# Substitutions in a nanobody directed at an AlpA family phage regulatory protein

Target, an AlpA family phage regulatory protein from Gammaproteobacteria: MLNTTPTPTEILKQYAESERFCREAERKRITTLSRSQAWQLEKQGRFPKRRKIGNTNVWLLSDLLYWIAQQEEV

Starting nanobody (numbered sequentially along the chain): QVQLQESGGGLVQPGGSLRLSCAASGSISGIFNMGWYRQAPGKQRELVAAIYINGRTLYADSVKGRFTISRDNAKNTVYLQMNSLKPEDTAVYYCTAFILRTNTDYWGQGTQVTVSS

Computed backbone of the complex, before any changes:
């Protein structure tokens, strides 16, 4: 990376993925956060905002991958 | 298919330490994260720790500062070092692996950890 903030395209390419919406179960598997943990972080501005498709909460894959890149290293 | 083999569980006194291991085999090239969940009798299964493919980690608040997750990529093995163990850490510990591309998770058989005086 030539900068510290990758674009959605750059971060998706790093994982060989294409952009898509992730529902709650996949969001949980990707981030390992419970529903309540993700909601608390979102309220604090520390998790990607959920979006609605009908009554279904979804997240962009690129947003979830970016959030993972911000976690503490081992 | 991914197979997960846990080891390292057992009986330990309060304040003691254990190290769990989870070796992954099979179609492992797509593993996005690995981690540990635990389930005590009568309780829901909860996340303990996770390590992502990029090396980042996440811990449950109840174990921060006491447990450390690590990975040996050459052996496709994840470790959970558990220090300062308490009776409330008593549970069956399950290793998990998630493959992002197929949206599929795999679980080990579980290993018992018992913290008792």
């Amino acid at each position: 990376m030539l900068n510290t903030t990758p674009t959605p395209t750059e971060i998706l390419k790093q994982y060989a993925e294409s952009e898509r919406f992730c529902r709650e179960a996949e969001r949980k598997r990707i981030t390992t956060l419970s529903r309540s943990q993700a909601w608390q972080l979102e309220k604090q501005g520390r998790f990607p905002k959920r979006r609605k498709i009908g009554n279904t909460n979804v997240w962009l894959l690129s947003d979830l991958l970016y959030w993972i890149a911000q976690q503490e290293e081992v | 298919q991914v197979q997960l083999q846990e080891s390292g569980g057992g009986l330990v006194q309060p304040g003691g330490s254990l190290r769990l291991s989870c070796a992954a085999s099979g179609s492992i090239s797509g593993i996005f994260n690995m981690g540990w969940y635990r389930q005590a009798p009568g309780k829901q299964r909860e996340l303990v720790a996770a390590i992502y493919i990029n090396g980042r980690t996440l811990y449950a608040d109840s174990v921060k500062g006491r447990f450390t997750i690590s990975r040996d990529n050459a052996k496709n093995t994840v470790y959970l070092q558990m220090n300062s163990l308490k009776p409330e850490d008593t549970a069956v510990y399950y290793c998990t692996a998630f493959i992002l591309r197929t949206n599929t998770d795999y679980w080990g058989q579980g290993t018992q950890v018992t913290v008792s005086s």

All structures and outcomes below were computed predictions, unverified by measurement.

Step 1. The starting nanobody, the first reference, received R56L and L100Y. R56 in CDR2 had hydrogen-bonded to the backbone of target A69 and Q71 and paired with E73; L100 in CDR3 had touched target E17 and I30. The substitutions made for a far worse predicted binder. No reliable binding geometry emerged, leaving the cause unresolved.

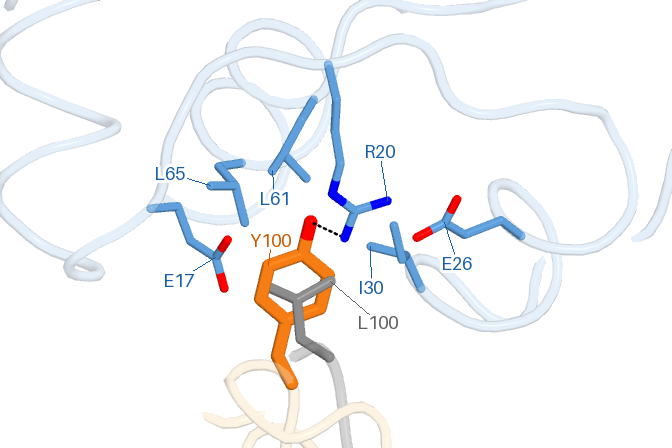
L100Y near target E17 and I30, with the old side chain gray, the new one orange and target residues blue. The close-ups each come from a single predicted structure, whose polar contacts are dashed; the description keeps to bonds found in a majority of the models.

Step 2. T57V and N103D altered T57, which had shared a backbone hydrogen bond with target E72 and touched V74, and N103, which had touched target E26 and hydrogen-bonded to R29. Following these substitutions, the target was predicted to be bound better, and the variant became the reference. V57 added packing against E72, while D103 formed a salt bridge with R29 as binder D105 lost its own. Either gain may have outweighed repulsion between D103 and target E26.

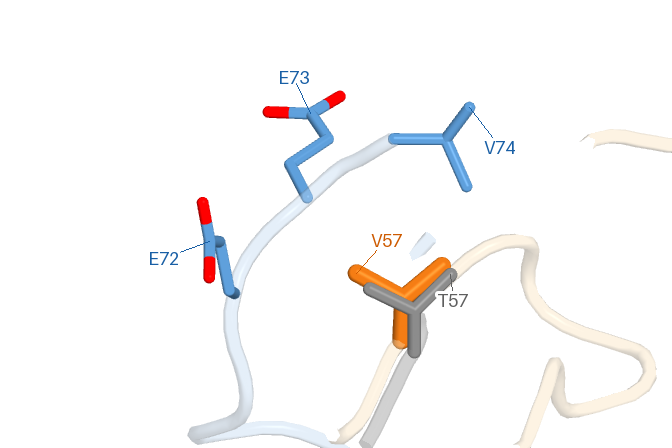
T57V beside target E72, E73 and V74.

Step 3. I53F and L100Y enlarged side chains that had rested against target Y15 and against E17 and I30, respectively. Compared with the reference, the variant was predicted to bind far more weakly. It could not be placed confidently. The recurrence of L100Y suggested, without proving, that tyrosine fitted poorly there.

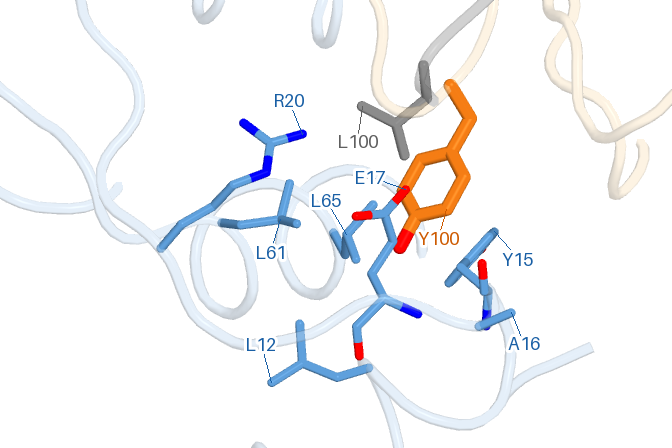
L100Y laid onto the earlier design's pose, near target Y15, E17 and R20.

Step 4. L58N and D105Q replaced a CDR2 leucine touching target L33 and a CDR3 aspartate touching target R29. With these substitutions, computed affinity increased, and both were carried forward. N58 hydrogen-bonded to target T32, Q105 stayed against R29, and binder R101 gained a bond to the target A16 backbone. The added bonds, or the removal of a negative charge near binder D103, may have helped.

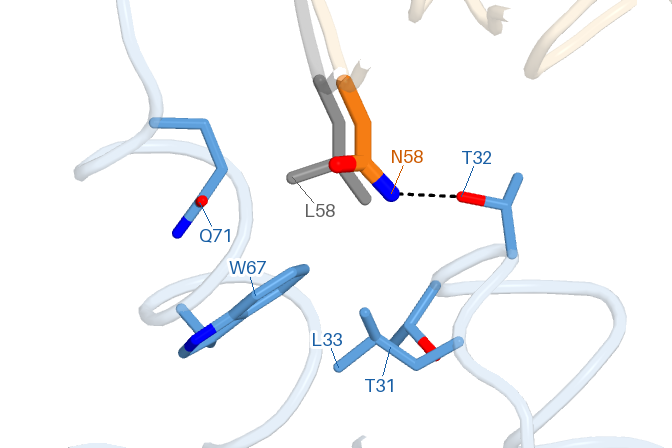
L58N beside target T31, T32 and L33.

Step 5. F98W and D103L changed CDR3, where F98 had lain against target R29 and I30, and D103 had paired with R29. In short, binding was likely far worse. The model settled on no dependable complex. Crowding by tryptophan and loss of the salt bridge were both plausible causes.

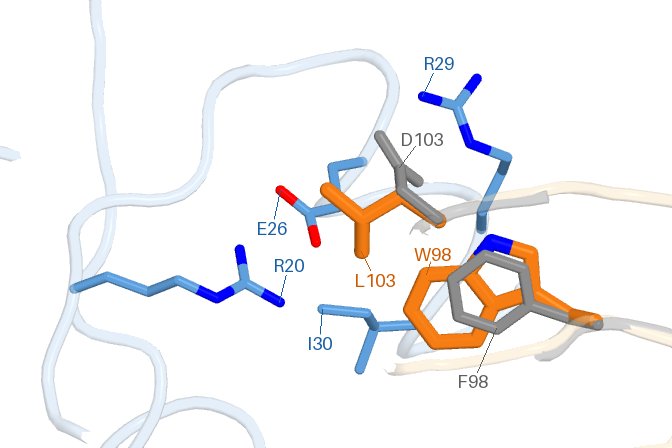
F98W and D103L laid onto the earlier design's pose, near target E26, R29 and I30.

Step 6. F32S and Y52S removed two aromatic rings. F32 in CDR1 had nestled among target Y15, I30, L65 and I68; Y52 in CDR2 had hydrogen-bonded to target T31 and T32 and touched I68. When both were applied, modelled binding went down sharply. The binding geometry became uncertain, perhaps because the small, polar serine at 32 could not cover the hydrophobic patch.

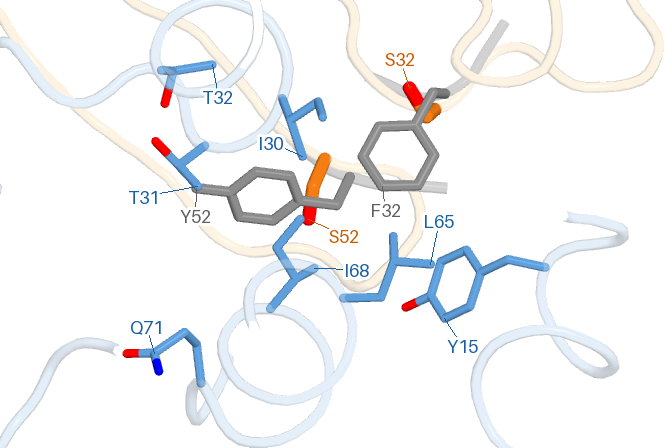
F32S and Y52S with target Y15, I30, T31, T32, L65 and I68.

Step 7. N58L and D103N reverted the residues bonded to target T32 and R29. They made for an essentially unchanged predicted binder, and the reference stood. L58 again touched target L33, and N103 hydrogen-bonded to R29. The remaining pair, T57V and D105Q, thus appeared sufficient for the earlier gains.

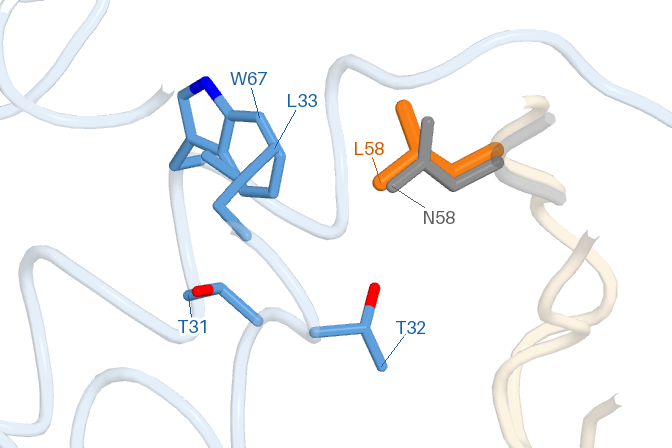
N58L beside target T32 and L33.

Step 8. Y52Q and N54L replaced the tyrosine contacting target T31, T32 and I68 and an asparagine that had only grazed I68 and A69. Following these substitutions, the target was expected to be bound far worse than by the reference. No trustworthy arrangement was found, so contacts could not explain the loss.

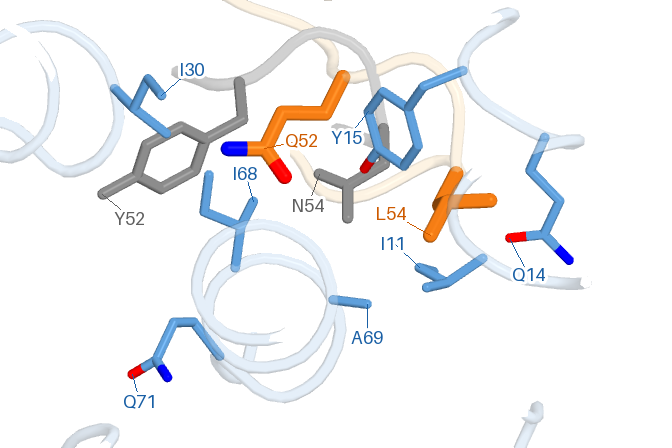
Y52Q and N54L near target Y15, I68 and A69.

Step 9. N33F and A50L added bulk where N33 had hydrogen-bonded to the backbone of target R29 and I30, and A50 had touched T32. The variant bound far more weakly than the reference in the prediction. Both new side chains met target T32, while N33's bonds and the bond from binder Y52 to T32 disappeared. Crowding around that threonine was a likely cause.

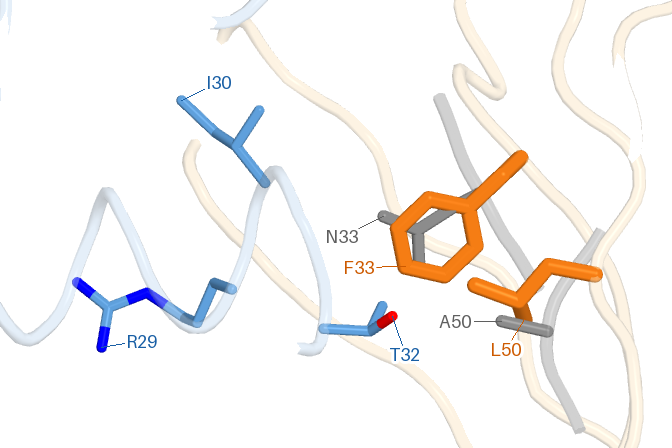
N33F and A50L with target R29, I30 and T32.

Step 10. Y52L and Q105E altered the tyrosine beside target T31, T32 and I68 and the glutamine against target R29. Predicted affinity stayed about level, and neither was kept. L52 retained only the I68 contact, E105 touched R29 without a salt bridge, and binder R56 and Y59 gained bonds to target W67 and Q37, respectively. These may have compensated for the lost tyrosine bonds.

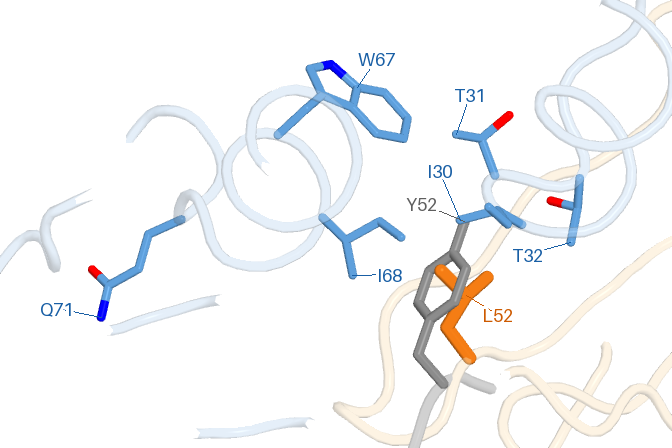
Y52L near target T31, T32, W67 and I68.

Step 11. Y52V shortened the same tyrosine, and F98Y added a hydroxyl to the ring against target R29 and I30. The result was likely better binding, and this variant became the reference. V52 only brushed target I68, Y98 kept the ring's contacts, and binder R56 shifted from Q71 onto W67 and I68. A smaller residue at 52 may have let CDR2 settle against that target helix, although neither substitution was tested alone.

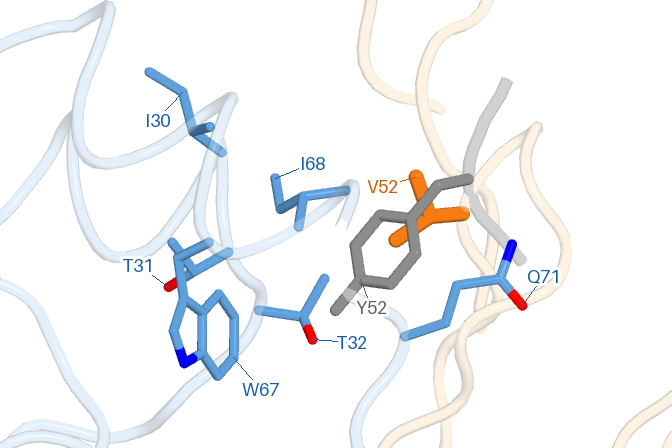
Y52V near target T31, T32, W67 and I68.

Step 12. I28T and R56K changed a CDR1 residue without persistent target contact and the arginine that had lain along target W67 and I68, bonding to the W67 backbone and pairing with E72. With both applied, computed binding stayed roughly flat, and the reference was retained. T28 remained uninvolved, and K56 kept only the packing, suggesting that arginine's polar contacts were dispensable.

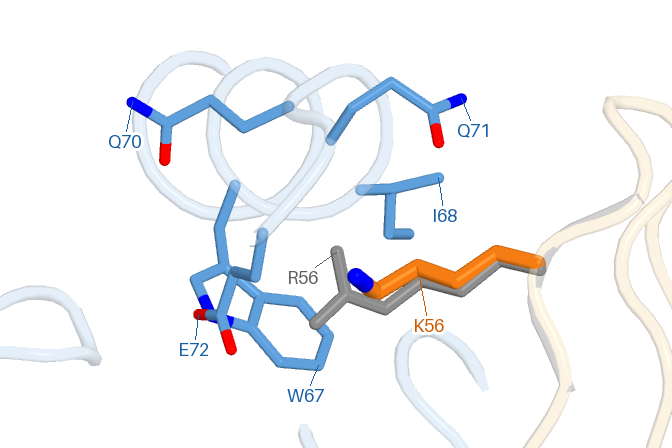
R56K beside target W67, I68 and E72.

Step 13. N33L and G55N replaced the asparagine bonded to the backbone of target R29 and I30 and a glycine lacking any lasting contact. They made for a comparable predicted binder and were not adopted. L33 touched only target T32, while N55 packed against V74 and shared a backbone bond with it. Gains there may have offset the lost bonds.

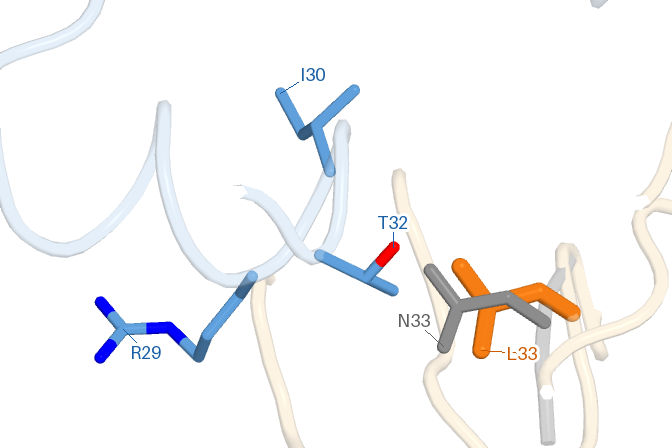
N33L with target R29, I30 and T32.

Step 14. N54E and N58Y replaced CDR2 asparagines that had hydrogen-bonded to target I68 and Q71 and to T32 and Q37, respectively. Afterwards, the target was predicted to be bound far worse. E54 bonded to target Y15, and Y58 contacted T31, T32, W67 and Q71, but binder F32 lost contact with target I30. Despite their new contacts, the larger side chains apparently displaced the binder.

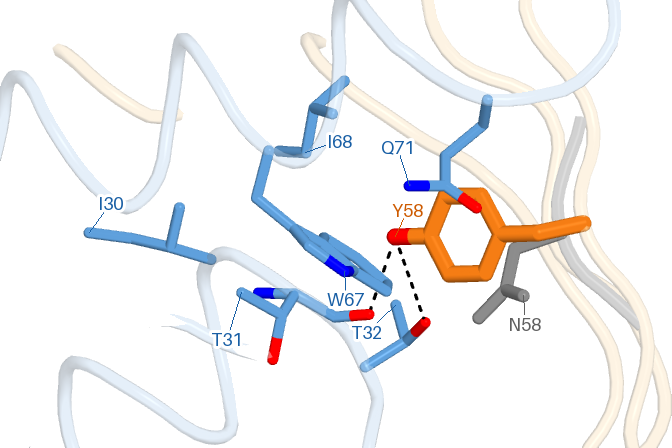
N58Y near target T31, T32, W67 and Q71, with the old binder laid onto the new pose.

Step 15. N33L and V52Y changed the asparagine bonded to target R29 and I30 and the valine skimming I68. Variant and reference were predicted to bind about equally, so the reference remained. L33 touched target T32, and Y52 bonded to the backbone of I30 and T31, possibly making up for the asparagine's bonds.

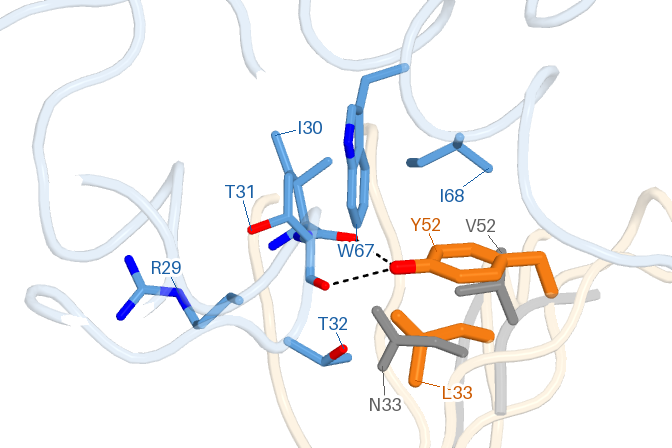
N33L and V52Y with target R29, I30, T31, T32 and I68.

Step 16. A50H and R56F replaced the alanine against target T32 and the arginine contacting target W67, I68 and E72. Expected affinity decreased greatly, and neither was kept. H50 still touched T32, but binder N58 lost a hydrogen bond to it; F56 met target W67 and Q71 without polar bonds. As in step 9, bulk at 50 was suspect, though the lost charge at 56 may also have mattered.

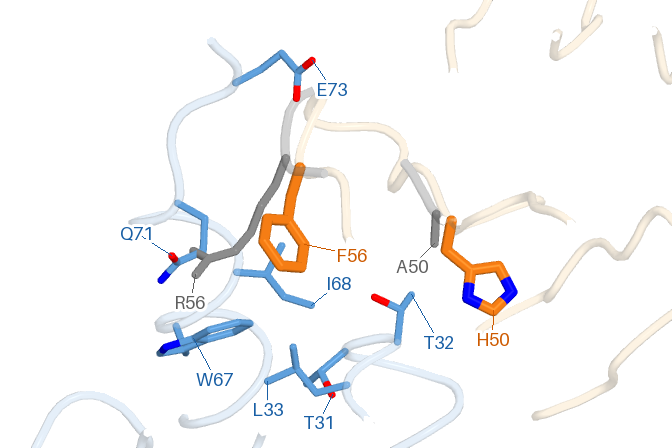
A50H and R56F near target T32, W67 and Q71.

The best design, from step 11, carried Y52V, T57V, L58N, F98Y, N103D and D105Q. It had a confidently modelled interface and was predicted to bind far better than the starting nanobody.

Final sequence: QVQLQESGGGLVQPGGSLRLSCAASGSISGIFNMGWYRQAPGKQRELVAAIVINGRVNYADSVKGRFTISRDNAKNTVYLQMNSLKPEDTAVYYCTAYILRTDTQYWGQGTQVTVSS

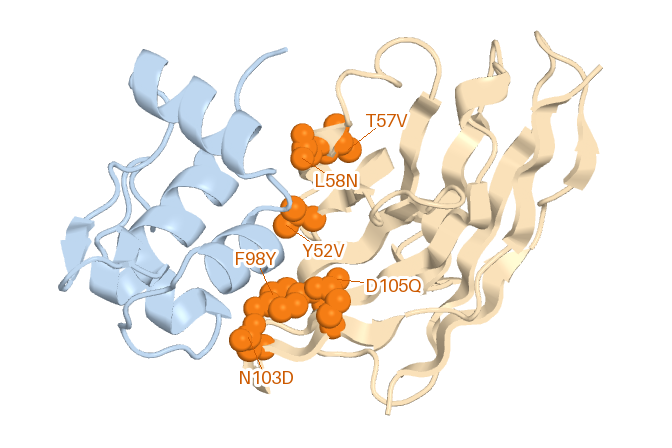
The final complex, with the target pale blue, the binder pale orange and side chains differing from the start as orange spheres.

The predictions favored hydrophobic cover for target Y15, I30, L65 and I68, supplied by binder F32 with help from L100, and a phenylalanine or tyrosine at 98 against target R29 and I30. Near target T32 they favored a small A50, flanked by medium-sized residues at 33 and 58, where asparagine supplied hydrogen bonds and leucine was tolerated. Along target W67 to Q71, they favored binder N54 and a long, positive side chain at 56. Valine at 57 and neutral glutamine at 105 accompanied gains, aspartate or asparagine at 103 engaged target R29, and position 52 accepted valine, leucine or tyrosine.

The predictions disfavored variants with added bulk at 50, aromatic residues at 33, 56, 58 or 100, serine at 32, replacements of N54, or tryptophan at 98 combined with leucine at 103. Because substitutions were made in pairs, these preferences for individual positions remained inferences.